An arginine flanked by two lysines stood out at the binding site, a patch of positive charge beside a largely hydrophobic helix and several loops. The target was a DUF7793 domain-containing protein from Saprospira grandis, and the starting design was a 72-residue minibinder that met it with two helices.

Target sequence: MNLKELGQVGPTIYYLRKDGVIHTVTTDPQAIQLDLMIANFEFIKQLAIERKQALRMLTDFSGSQKMGKAERDFLKSEQMKTYAPYILGTALVTPNFLSRMIGNFVMSVSTNNHNVKLFGQEEQAVHWLLQLPSRIV

Starting binder: MSGSERLAKTIKIIKLTGVIKFINKMIKILKKQLKEAEESGDEKRAKFLKQLISELKNNKAIAEDGLEEALQ

Predicted starting complex, target first:
Amino acid sequence: MNLKELGQVGPTIYYLRKDGVIHTVTTDPQAIQLDLMIANFEFIKQLAIERKQALRMLTDFSGSQKMGKAERDFLKSEQMKTYAPYILGTALVTPNFLSRMIGNFVMSVSTNNHNVKLFGQEEQAVHWLLQLPSRIV
Amino acid sequence: MSGSERLAKTIKIIKLTGVIKFINKMIKILKKQLKEAEESGDEKRAKFLKQLISELKNNKAIAEDGLEEALQ
Repeated sequence: MNLKELGQVGPTIYYLRKDGVIHTVTTDPQAIQLDLMIANFEFIKQLAIERKQALRMLTDFSGSQKMGKAERDFLKSEQMKTYAPYILGTALVTPNFLSRMIGNFVMSVSTNNHNVKLFGQEEQAVHWLLQLPSRIV
Repeated sequence: MSGSERLAKTIKIIKLTGVIKFINKMIKILKKQLKEAEESGDEKRAKFLKQLISELKNNKAIAEDGLEEALQ
């Protein structure tokens, strides 16, 4: 295992992979609350600043955390836009083919393209993340 | 609103309405399969179906938000 623990925000632990990808693991996947969501984005911003580069984020989508309306509204908010420069992209891993196909479609139509993509295998997700051009922050 | 913007908004509404209907049908089918898996004691299949239904519900919520915005 090539992971260095960088910190934890609530139930979410942030690991640094040897390839530079940030892998998040959530130990108790419950409904996401707005305050916790914002705390995670603040941690992500600080981490990107410390590393002087926007982050390549890898997370487990299976067992998905439920988001309420307030949380979904935040993701579309002006405040969320202040965090977007610190994230190169987010790869979500799930073995569920149907969920991936629908999720990628819904995100492409509904959202303002936070560069989020779903994958069936971690290796494919990491490959995609590593192809994204670096952005200095 | 320009004609190009109105067309794009209409296409978005059609796509989101369609995918929401599709998700609703799939969840209904999957809930029946989940009940069958639970009654037969197929724990691995039940866990898989629960995860899939949860992921589809999240996708549905995102699609419903997008549809609400497009209808404003």

All structures and binding effects here were computational estimates, plausible but never measured. Below, residues belong to the binder unless labelled as the target's, and the incumbent is the best design so far.

## Round 1: Position 59

The substitution p.Asn59Pro replaced a helix 2 asparagine that hydrogen-bonded to the backbone of target Ser99 and rested against target Ile102. Predicted binding was greatly improved, and the variant became the incumbent. Proline only grazed target Ile102, Gly103 and Val106, while Leu56 gained contact with target Ile102. These nonpolar surroundings may have suited proline better than an amide.

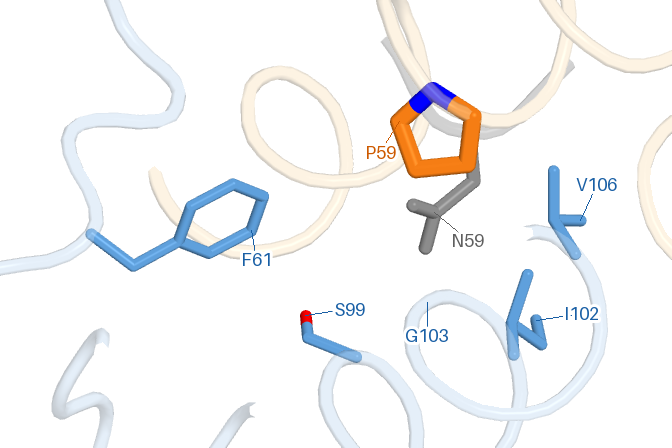
The p.Asn59Pro site, with the old side chain gray, the new one orange, and target residues including Ser99, Ile102 and Val106 blue. The close-ups each come from a single predicted structure, whose polar contacts are dashed; the description keeps to bonds found in a majority of the models.

## Round 2: Positions 48 and 62

In helix 2, p.Phe48Asn + p.Ile62Trp changed residues touching target Asn96 and Val106, respectively. The pair was disfavored by the calculation. Asn48 made no stable contact, while Trp62 reached target Met67, Arg72, Leu75 and Lys76. Helix 1 lost some packing, perhaps because the binder shifted.

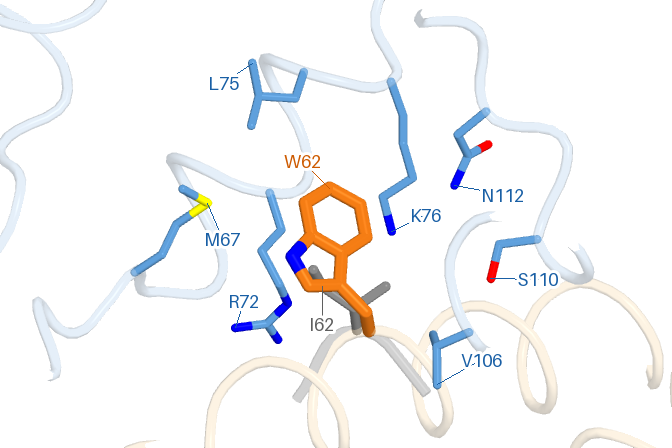
View of p.Ile62Trp with target Met67, Arg72, Leu75, Lys76 and Val106.

## Round 3: Position 65

Asp65 in helix 2 formed salt bridges with target Lys69 and Arg72, and p.Asp65Lys reversed its charge. This was predicted to be highly deleterious. No reliable binding arrangement emerged, plausibly because lysine was repelled by the basic patch.

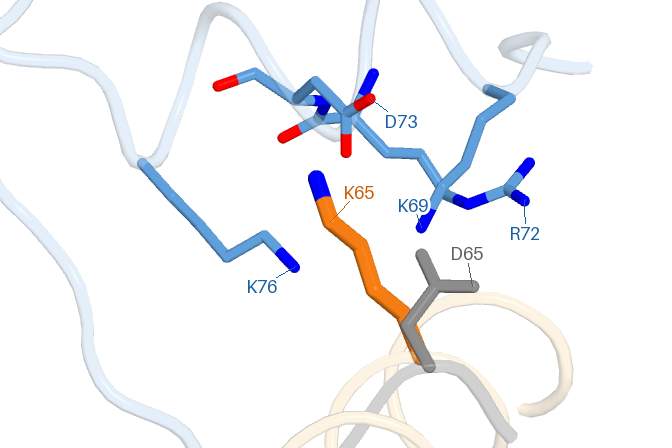
The p.Asp65Lys variant laid onto the earlier pose, near target Lys69 and Arg72.

## Round 4: Positions 55 and 56

With p.Glu55His + p.Leu56Glu, helix 2 exchanged a glutamate hydrogen-bonded to target Thr94 and Ser99 and a leucine lying against target Ile102. Predicted binding was sharply reduced. The binder could not be placed with confidence; broken hydrogen bonds or a charge on hydrophobic surface could each have been responsible.

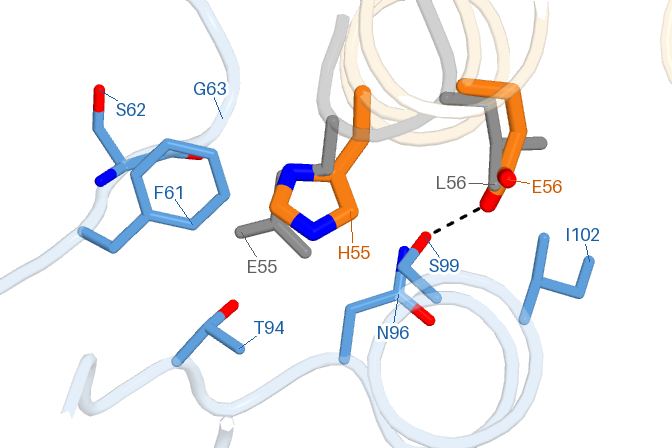
View of p.Glu55His + p.Leu56Glu with target Thr94, Ser99 and Ile102.

## Round 5: Position 66

Gly66 in helix 2 had no consistent target contact before p.Gly66Glu gave it a side chain. The substitution was predicted to be beneficial and was kept. Glu66 formed a salt bridge with target Lys76, touched target Ser110 and hydrogen-bonded to the backbone of target Thr111, apparently adding an anchor at the basic patch.

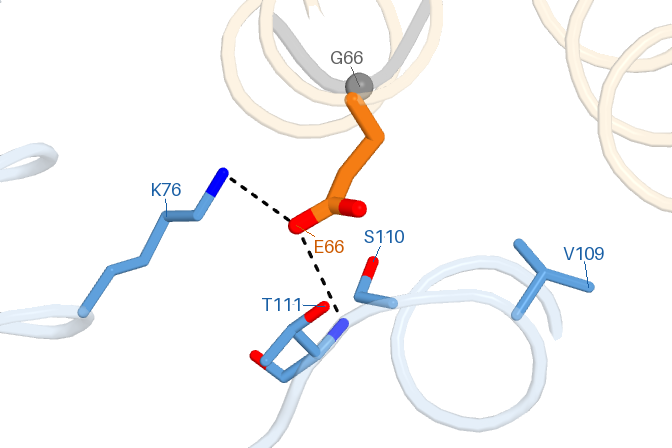
View of p.Gly66Glu with target Lys76, Ser110 and Thr111.

## Round 6: Position 58

The helix 2 substitution p.Asn58Phe replaced an amide hydrogen-bonded to the backbone of target Gln65 and Met67. The variant was inferior by the score. The ring settled against target Phe61 and Met67, but in this design its packing seemingly did not repay the lost hydrogen bonds.

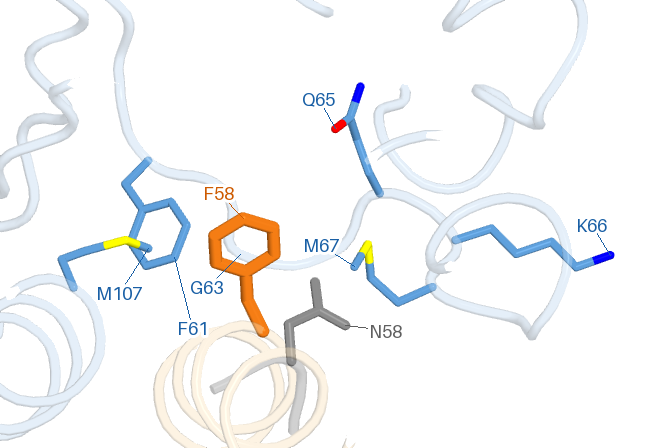
View of p.Asn58Phe with target Phe61, Gln65 and Met67.

## Round 7: Position 51

Next, p.Gln51Ile altered a helix 2 residue that only brushed target Ser64 and Asn96. It was predicted to be neutral, and the incumbent stayed. Isoleucine scarcely reached target Asn96, suggesting a peripheral position.

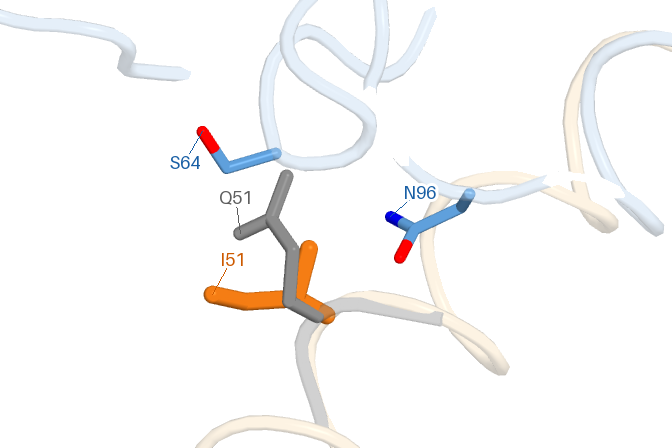
View of p.Gln51Ile with target Ser64 and Asn96.

## Round 8: Positions 26 and 56

The pair p.Met26Lys + p.Leu56His changed a helix 1 contact with target Leu98 and a helix 2 contact with target Ile102. It was predicted to impair binding severely. No trustworthy complex resulted. Polar side chains probably suited this hydrophobic surface poorly, though neither was tested alone.

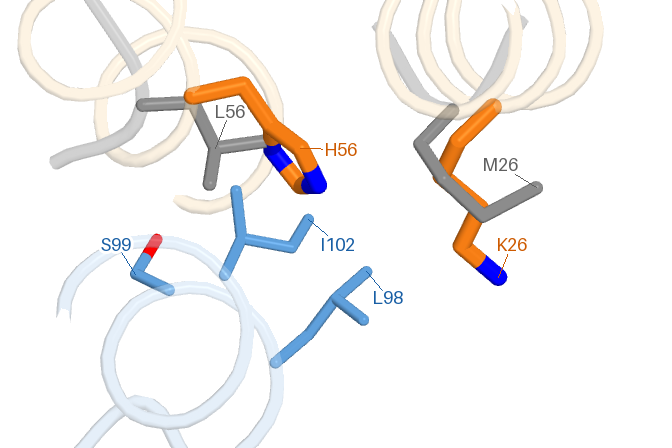
View of p.Met26Lys + p.Leu56His with target Leu98, Ser99 and Ile102.

## Round 9: Positions 22 and 59

Before p.Phe22Glu + p.Pro59Glu, the helix 1 phenylalanine covered target Leu98, Met101 and Ile102, and the proline skimmed target Ile102 and Val106. The calculation strongly disfavored the pair. Glu22 lost the ring's contacts, while Glu59 hydrogen-bonded to target Ser99 and lay against target Ile102 and Gly103. Lost packing and partly buried charge were both plausible costs.

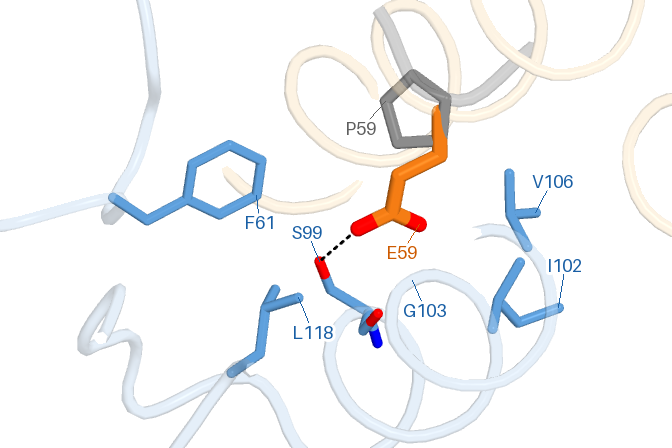
View of p.Pro59Glu with target Ser99, Ile102 and Gly103.

## Round 10: Positions 63 and 66

In helix 2, p.Ala63Met + p.Glu66Asp enlarged a residue facing target Val106 and shortened the partner of target Lys76. Predicted binding was much reduced. Met63 added contact with target Phe105; Asp66 kept the salt bridge but lost the bond to target Thr111. Lys15 and Leu16 came away from target Val109, so crowding by methionine may have contributed.

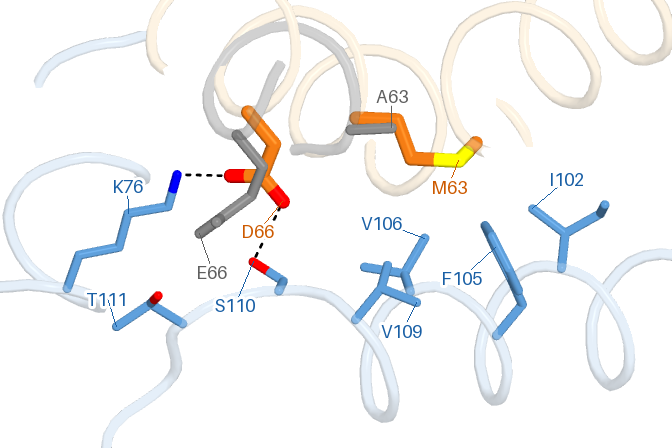
View of p.Ala63Met + p.Glu66Asp with target Lys76, Phe105, Val106 and Thr111.

## Round 11: Positions 55 and 58

The substitutions p.Glu55Gln + p.Asn58Phe changed the glutamate bonded to target Thr94, Asn96 and Ser99 and the asparagine bonded to the target's loop backbone. The result was far inferior by the score. Gln55 bonded to the backbone of target Ser62 in place of target Thr94, and Phe58 touched target Met67. Since p.Asn58Phe alone had cost less, the carboxylate at 55 probably mattered.

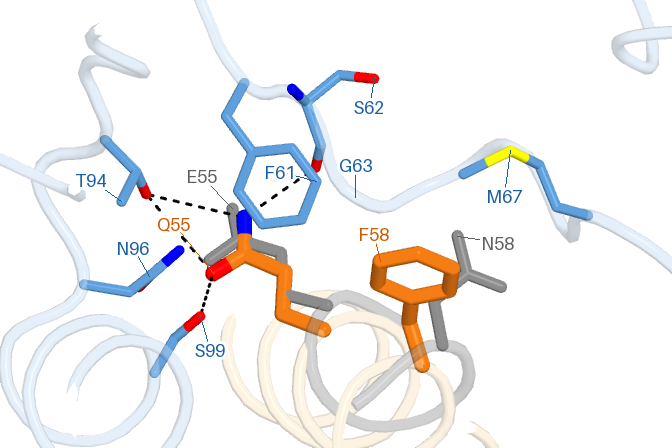
View of p.Glu55Gln + p.Asn58Phe with target Ser62, Met67, Thr94 and Ser99.

## Round 12: Positions 51 and 55

In p.Gln51Met + p.Glu55His, the same hydrogen-bonding glutamate changed along with the glutamine near target Ser64 and Asn96. The combination was predicted to be strongly deleterious. Met51 remained marginal, while His55 bonded to target Ser99 and the Ser62 backbone but not target Thr94 or Asn96. Histidine seemed unable to reproduce the glutamate's network.

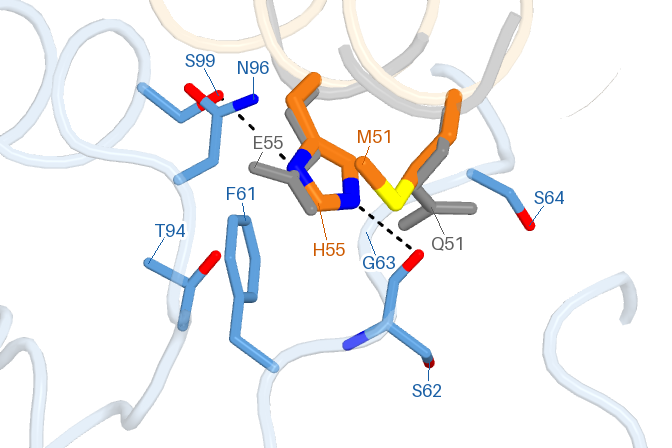
View of p.Gln51Met + p.Glu55His with target Ser62, Thr94, Asn96 and Ser99.

## Round 13: Position 65

With p.Asp65Val, a nonpolar residue replaced the acid paired with target Lys69 and Arg72. Predicted binding was greatly reduced, and the binder's placement became uncertain. Together with round 3, this suggested that losing the negative charge was costly even without reversing it.

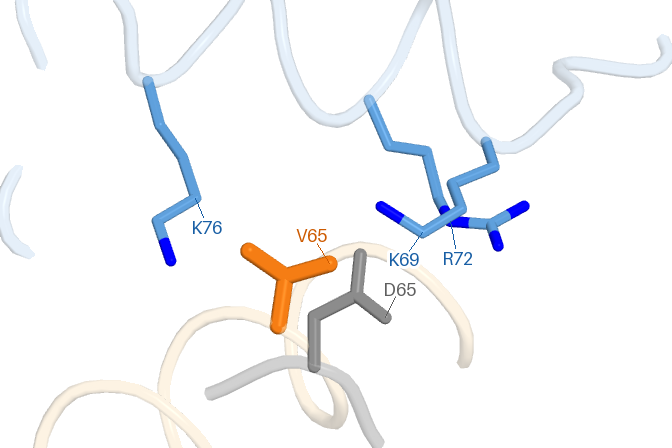
View of p.Asp65Val with target Lys69, Arg72 and Lys76.

## Round 14: Position 12

In helix 1, p.Lys12Met replaced a lysine in faint contact with target Val109 and Thr111. It was heavily disfavored by the calculation. Methionine touched the same residues just as lightly, so the contacts did not explain the result.

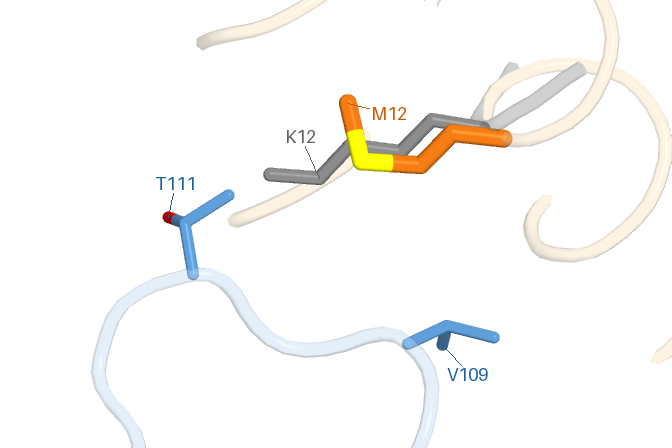
View of p.Lys12Met with target Val109 and Thr111.

## Round 15: Positions 58 and 59

The pair p.Asn58Phe + p.Pro59Phe replaced the asparagine bonded to target Gln65 and Met67 and the proline lying loosely by target Ile102 and Val106. It was predicted to improve binding, and both substitutions entered the incumbent. Phe58 again met target Phe61 and Met67, while Phe59 nestled among target Phe61, Gly103, Met107 and Leu118. Comparison with round 6 pointed to Phe59 as the source of the gain, probably through filling a hydrophobic pocket, although it was never tried without Phe58.

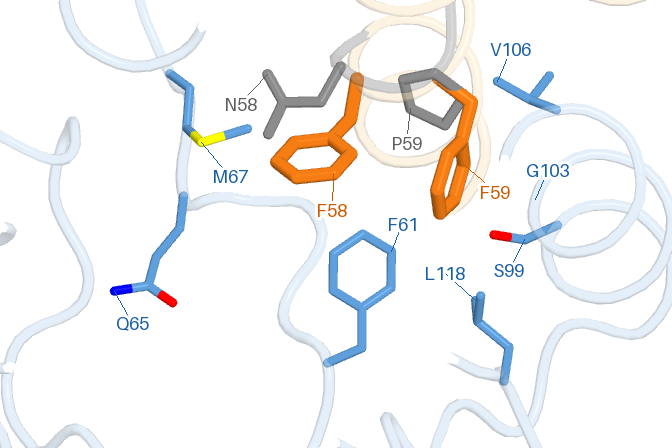
View of p.Asn58Phe + p.Pro59Phe with target Phe61, Met67, Gly103 and Leu118.

## Round 16: Position 69

Near the end of helix 2, p.Glu69Asp shortened an acid paired with target Lys76. Predicted binding was essentially unchanged, and Glu69 was retained. Aspartate made the same salt bridge, so charge may have mattered more than length.

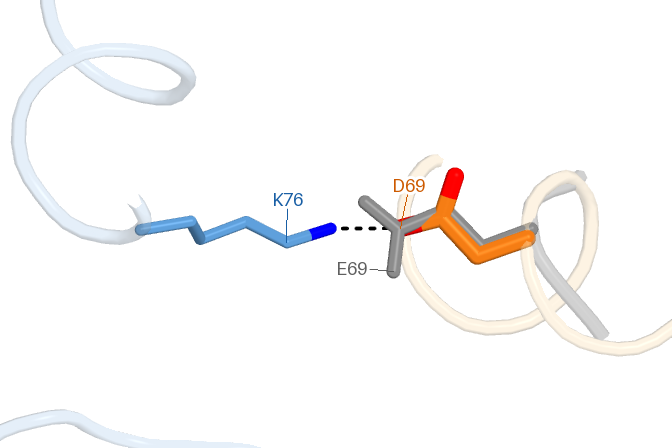
View of p.Glu69Asp with target Lys76.

## What the predictions favored

The best design carried p.Asn58Phe + p.Asn59Phe + p.Gly66Glu relative to the start. Its predicted binding was greatly improved, and its interface was modelled with confidence.

Final binder: MSGSERLAKTIKIIKLTGVIKFINKMIKILKKQLKEAEESGDEKRAKFLKQLISELKFFKAIAEDELEEALQ

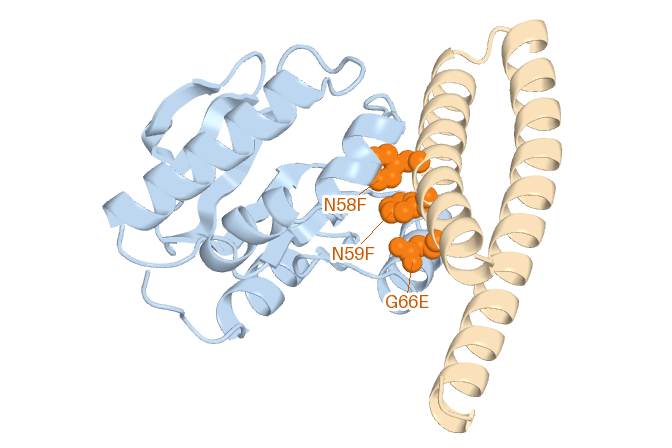
The final complex, with the target pale blue, the binder pale orange, and side chains differing from the start as orange spheres.

The predictions favored a hydrophobic center. Val19, Phe22, Ile23, Met26, Leu56, Ile62 and Ala63 covered the target helix from Leu98 to Val106, and an aromatic ring at 59 reached target Phe61 and Leu118. At 58, phenylalanine was favored only in company with Phe59; beside proline, asparagine did better.

Around that center, they favored well-placed acids: Glu55 for hydrogen bonds to target Thr94, Asn96 and Ser99, Asp65 for target Lys69 and Arg72, and Glu66 for target Lys76, with either acid serving at 69. They argued against replacing Asp65, Glu55 or, for unclear reasons, Lys12. On the weaker evidence of paired substitutions, they also discouraged polar or charged residues at 22, 26 and 56, an acid at 59, and extra bulk at 62 and 63.